# Substitutions in a minibinder against endoribonuclease YbeY

The target was endoribonuclease YbeY from a Myxococcales bacterium.

Target sequence: MISVLQRATVRGKVTPSTVRRRAARLLAALNRPDDDLVIVLTDDDEVQALNREYRGKDAPTDVLSFAQMEGPEFPALPAGVPVALGDVVISLPTADRQVADGCLPRLWPALGNPAEAPPWALIDEVTFLLLHGVLHLIGHDHQAPDETARMEALEATLLPGLLNRRRSA

Starting binder: GSLSSFILWFNLNRLPTFERQLKRLRAGFIKELEDMKEKEGITDEEFEEKLKEYDEALEIMYENFIARNFP

Every structure and effect on binding described here comes from computation, not experiment.

## Step 1: Leu25Val

Relative to the starting design, Leu25Val did essentially nothing to predicted binding and was not kept. Leu25, in the binder's first helix, only grazed the target loop running from Met69 to Val81. Valine rested against target Phe74, Leu77 and Pro78, but binder Arg68 lost its salt bridge to target Glu70, possibly offsetting the gain.

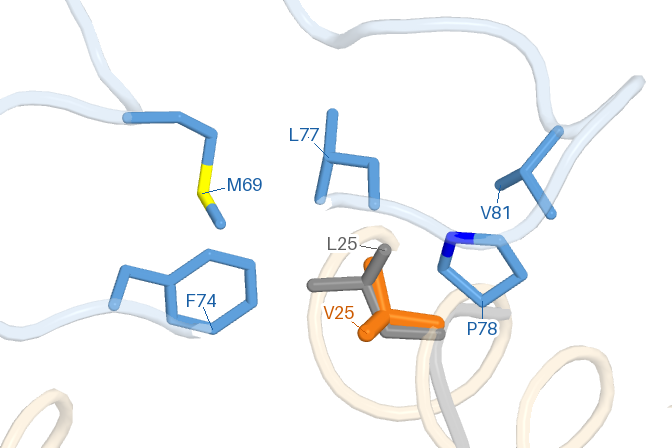
Leu25Val beside target Met69, Phe74, Leu77, Pro78 and Val81, with the old side chain gray, the new one orange and target residues blue. Here and below, any dashes link polar atoms that lie close in one sampled model; the text follows the consensus of the predictions, so the two can differ.

## Step 2: Phe6Arg + Arg14Tyr + Arg20Lys

The model suggested that these first-helix substitutions severely hindered recognition, leaving no reliable binding pose. Phe6 had lain against target Arg7, Glu46 and Leu50, while Arg14 and Arg20 had formed salt bridges with target Asp87 and Asp36. Lysine preserves charge, so the other two changes seemed likelier causes, though neither was tested alone.

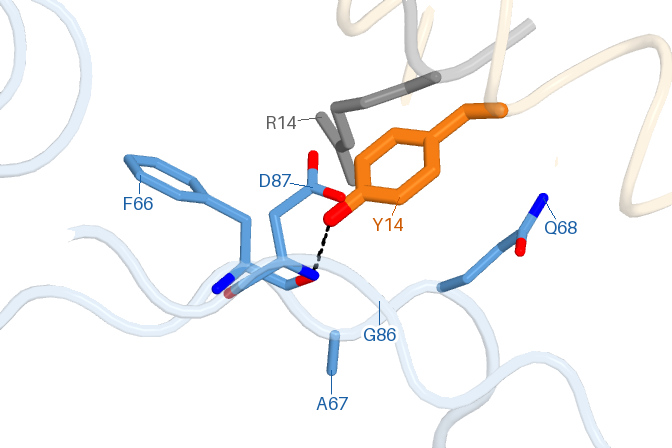
Arg14Tyr near target Phe66, Ala67, Gln68 and Asp87.

## Step 3: Asn11Tyr + Asn69Leu

This pair appeared to compromise predicted binding. In the first helix, Tyr11 replaced a hydrogen bond to target Tyr54 with packing against it. In the second, Leu69 lost asparagine's faint contact with the same residue. The target tyrosine may favor polar partners.

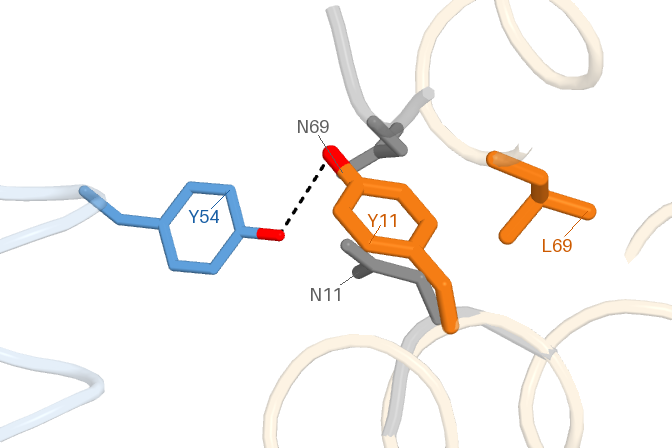
Asn11Tyr + Asn69Leu around target Tyr54.

## Step 4: Leu25Met + Phe29Tyr

Predicted binding after Leu25Met + Phe29Tyr was stronger, and the variant became the incumbent, the design on which subsequent steps built. Flexible Met25 settled against target Met69, Leu77 and Pro78, which leucine had only brushed. One helical turn along, Tyr29 kept contact with target Pro78, exchanged Phe74 for Pro75 and hydrogen-bonded to the Ala76 backbone. Either substitution could have improved the fit to this largely hydrophobic loop.

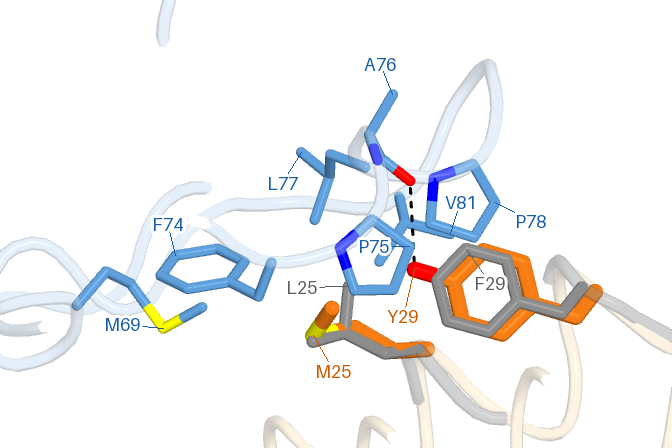
Leu25Met + Phe29Tyr beside target Met69 and the stretch from Phe74 to Pro78.

## Step 5: Gln21Phe

Gln21Phe sharply reduced predicted binding, and the complex could not be modelled with confidence. Gln21, in the first helix, had hydrogen-bonded to the backbone of target Pro82 and Ala84 and lain against Val83 and Ala84. A phenyl ring cannot make those bonds and may also have been too bulky. Despite its nonpolar side chains, this patch seemed to need a partner for its backbone.

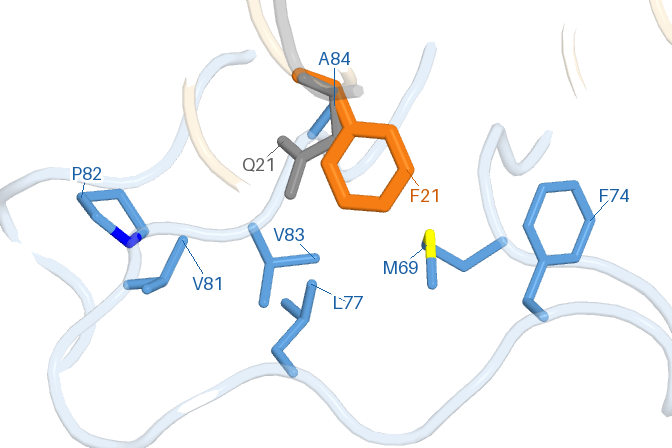
Gln21Phe near target Met69, Pro82, Val83 and Ala84.

## Step 6: Thr17Ile + Met25Glu + Arg68Lys

The model suggested that this combination hindered recognition. Ile17 made only marginal contacts where threonine had met target Asp36 and Gln68. Glu25 stayed against target Met69 and Leu77 but lost Pro78. Lys68, in the second helix, formed a salt bridge with target Glu70. Placing a carboxylate against the hydrophobic loop was a plausible cost, though not an isolated one.

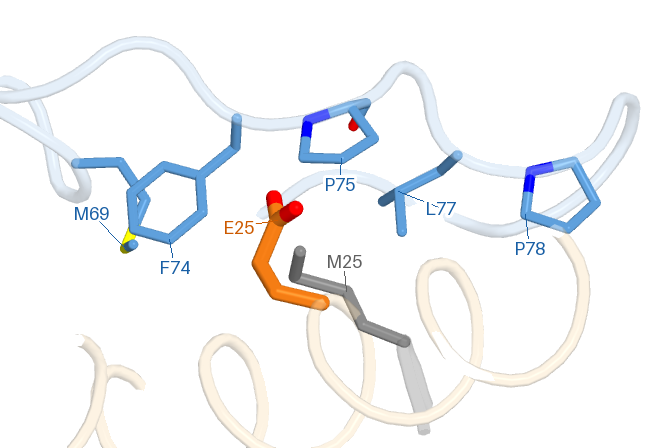
Met25Glu beside target Met69, Leu77 and Pro78.

## Step 7: Leu3Pro + Arg20Tyr + Arg24Phe

These substitutions appeared to compromise predicted binding severely, with no dependable pose remaining. Leu3 had only skimmed target Glu53, but both arginines had paired with target Asp36. Neither aromatic replacement could supply that positive charge, and proline may have disturbed the start of the first helix.

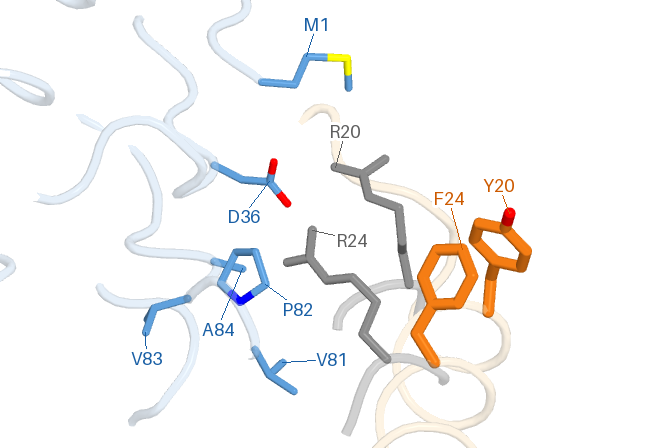
Arg20Tyr + Arg24Phe, laid onto the earlier design's pose, near target Asp36, Val81 and Pro82.

## Step 8: Ile7Leu + Met25Ser

Predicted binding after this pair was weaker. Leu7 still lay along the target helix at Ala49 and Glu53, trading Tyr54 for Leu50. Ser25 hardly reached the loop that methionine had covered, and binder Tyr29 lost its contacts with target Pro75 and Ala76. A small polar residue probably left the loop poorly supported, although Leu7 may have contributed.

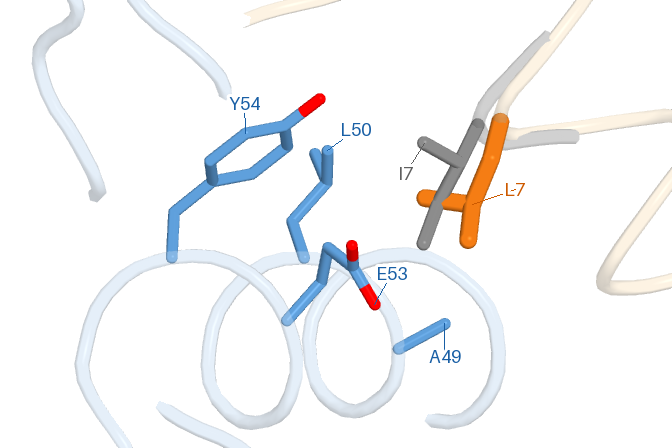
Ile7Leu beside target Ala49, Leu50, Glu53 and Tyr54.

## Step 9: Phe10Glu + Arg20Gln + Asn69His

This set greatly reduced predicted binding and gave no trustworthy pose. Phe10, in the first helix, had occupied a pocket formed by target Val40, Leu50, Phe66, Asp87 and Val89. Glutamate would put a negative charge in these mostly nonpolar surroundings, next to an aspartate. Gln20 also removed the charge that paired with target Asp36, whereas Asn69 had had little contact to lose.

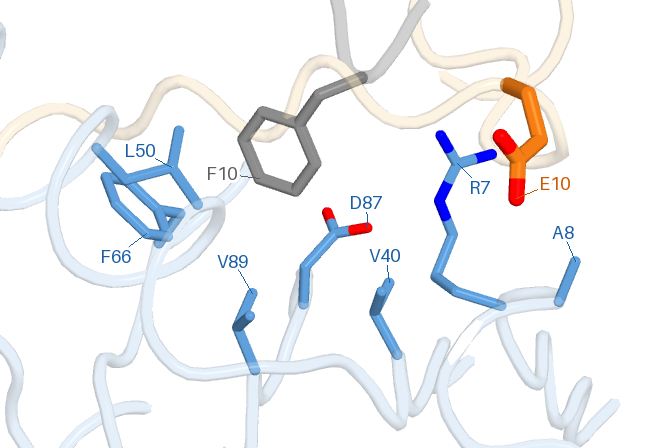
Phe10Glu, laid onto the earlier design's pose, among target Val40, Leu50, Phe66, Asp87 and Val89.

## Step 10: Trp9Phe + Phe10Tyr

The model suggested that this pair strongly hindered recognition. Trp9 had covered target Leu5, Arg7 and Val40, whereas the smaller Phe9 just grazed Arg7. Tyr10 gained a hydrogen bond to target Asp87 but lost Val40 and Phe66, and binder Phe6 and Ile7 also shed contacts. Even conservative aromatic exchanges seemed to loosen this cluster.

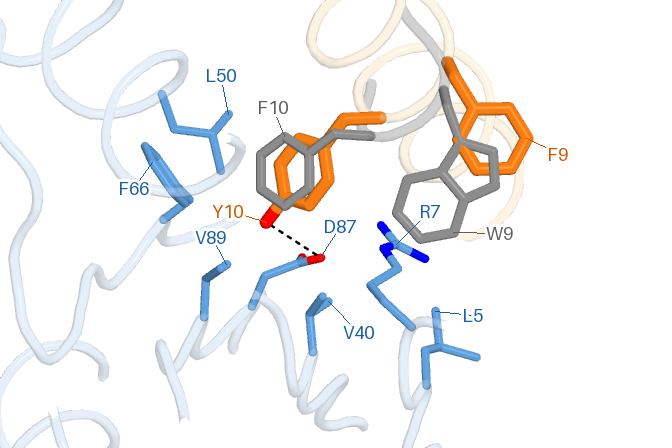
Trp9Phe + Phe10Tyr against target Leu5, Arg7, Val40, Phe66 and Asp87.

## Step 11: Asn11Gln

Asn11Gln appeared to boost predicted binding and became the incumbent. Unlike tyrosine earlier, glutamine kept the hydrogen bond to target Tyr54. Binder Leu3, Ile7 and Phe10 gained contacts with target Glu46, Leu50 and Tyr54, respectively. The extra methylene may have let the two helices seat better while preserving the bond.

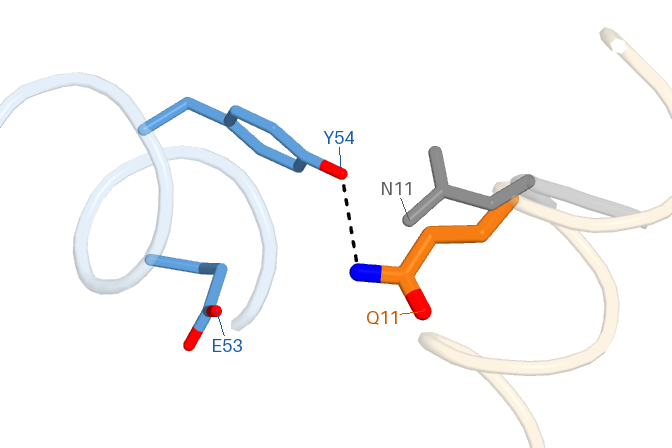
Asn11Gln beside target Glu53 and Tyr54.

## Step 12: Tyr54Phe + Arg68Tyr

Predicted binding after these second-helix substitutions was weaker. Binder Phe54 picked up target Pro75, where tyrosine had made no lasting contact. Tyr68 still lay against target Glu70 but lacked arginine's salt bridge and its hydrogen bonds to the backbone of target Gln68 and Glu70. Those polar losses plausibly outweighed the new packing.

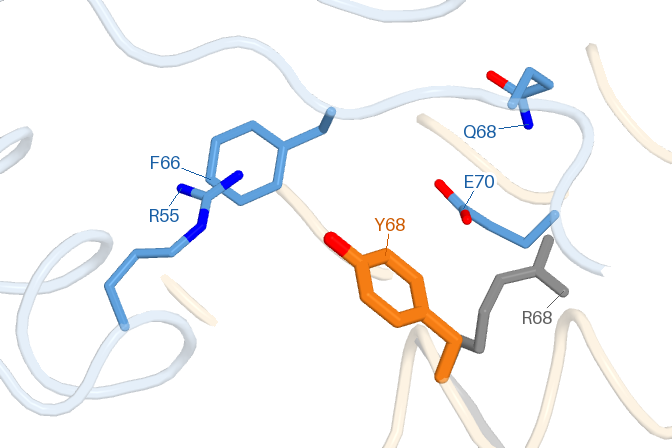
Arg68Tyr near target Arg55, Phe66, Gln68 and Glu70.

## Step 13: Ser2Asn + Pro71Arg

This pair did essentially nothing to predicted binding, so the incumbent stood. Position 2 made no consistent contact with either side chain. At the binder's C-terminus, Arg71 kept proline's packing against target Tyr54 and added a hydrogen bond to its backbone, without evident benefit.

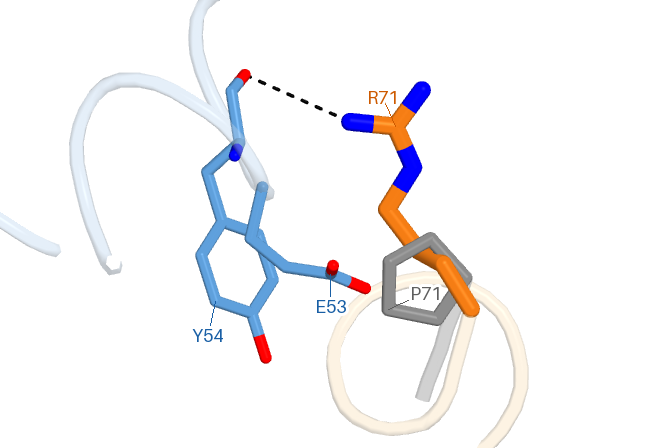
Pro71Arg beside target Glu53 and Tyr54.

## Step 14: Thr17Ile + Phe18Gln + Tyr62Phe

The model suggested that this combination enhanced recognition, and it became the incumbent. Ile17 lay against target Gln68 as threonine had. Gln18 kept a backbone hydrogen bond to that residue but lost the ring's packing, and position 62, in the second helix, still made no stable contact. Binder Arg24 gained target Val81, but the contacts did not clearly explain the improvement. Ile17 had also appeared in the weaker variant of step 6, so its own contribution remained unknown.

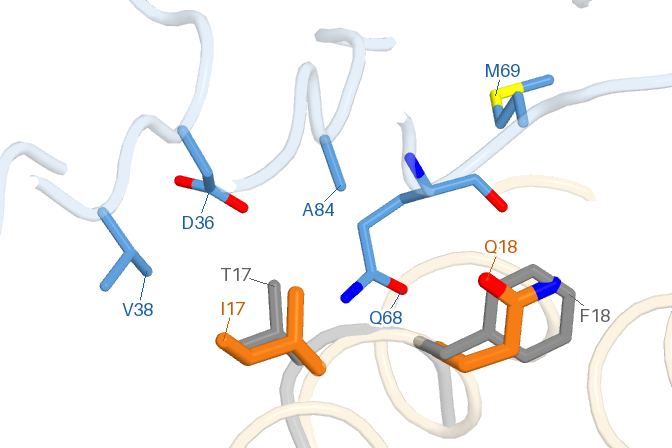
Thr17Ile + Phe18Gln near target Asp36, Val38, Gln68 and Met69.

## Step 15: Leu3Glu + Ala57Pro + Phe65Leu

These substitutions appeared to compromise predicted binding heavily. Leu3 had rested on target Asp45, Glu46 and Ala49; Glu3 kept only Ala49, perhaps repelled by the two acids. Pro57 still touched target Pro75 but could have distorted the second helix, and Leu65 lost a marginal contact with target Gln68.

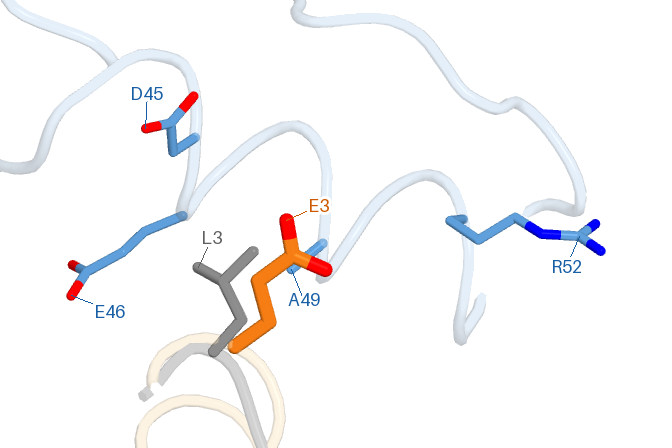
Leu3Glu near target Asp45, Glu46, Ala49 and Arg52.

## Step 16: Asn64Leu

Predicted binding after Asn64Leu was about the same, and the incumbent stayed. Asn64, in the second helix, had only brushed target Glu73, and leucine found no regular partner, consistent with a peripheral position.

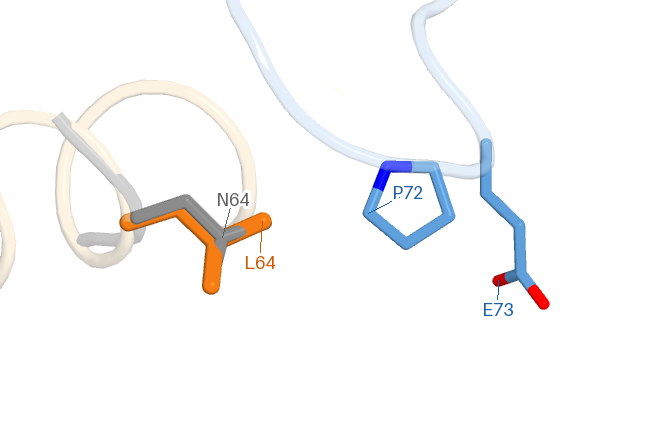
Asn64Leu near target Pro72 and Glu73.

## Step 17: Leu3Met

Leu3Met made little difference to predicted binding and was not kept. Methionine covered target Asp45, Glu46 and Ala49 just as leucine had, suggesting that either uncharged, hydrophobic side chain suited this spot.

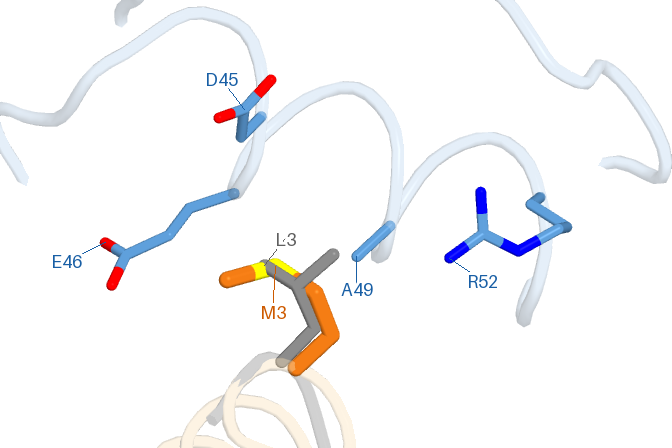
Leu3Met beside target Asp45, Glu46, Ala49 and Arg52.

## The resulting design

The best design came from step 14 and carried Asn11Gln + Thr17Ile + Phe18Gln + Leu25Met + Phe29Tyr + Tyr62Phe. Its interface was modelled confidently, and its predicted binding was far stronger than that of the starting design.

Final binder: GSLSSFILWFQLNRLPIQERQLKRMRAGYIKELEDMKEKEGITDEEFEEKLKEYDEALEIMFENFIARNFP

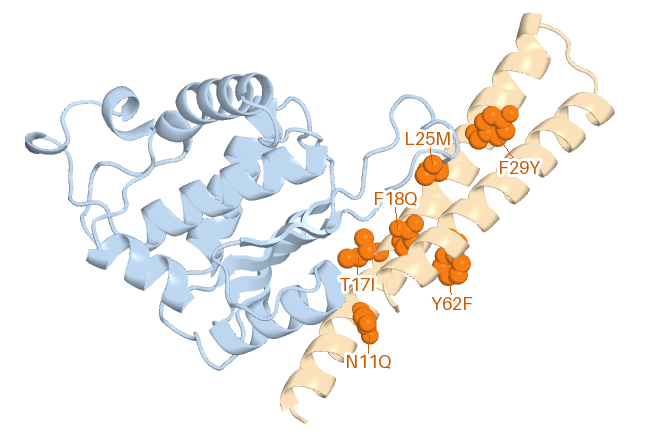
The whole final complex, with the target pale blue, the binder pale orange and side chains that differ from the start shown as orange spheres.

## What the predictions favored

The binder's first helix carried most of the interface. The predictions favored hydrophobic residues at one end: Phe6 and Ile7 against target Leu50, broad Trp9 over target Leu5, Arg7 and Val40, and Phe10 against target Phe66 and Val89. Position 3 accepted leucine or methionine.

The middle of that helix needed polar partners for the target. Single substitutions gave the clearest evidence, favoring Gln11 for target Tyr54 and Gln21 for the backbone of target Pro82 and Ala84. Arg14 and Arg24 complemented target Asp87 and Asp36, as second-helix Arg68 did target Glu70. Every variant replacing Arg20 lost its pose, but each carried other changes, and that salt bridge was not among the final model's main contacts.

The target loop from Met69 to Pro78 favored nonpolar cover, supplied by binder Met25, Tyr54, Ala57, Leu58 and Met61. Met25 arrived together with Tyr29, which was no longer a prominent contact in the final model. Binder positions 2, 64 and 71 tolerated the changes tried.

The clearest thing to avoid was phenylalanine at binder position 21. On the weaker evidence of combined substitutions, the predictions also disfavored glutamate at 3, 10 or 25, serine at 25, a smaller ring at 9, tyrosine at 10 or 11, proline in either helix, and aromatic replacements for the salt-bridging arginines.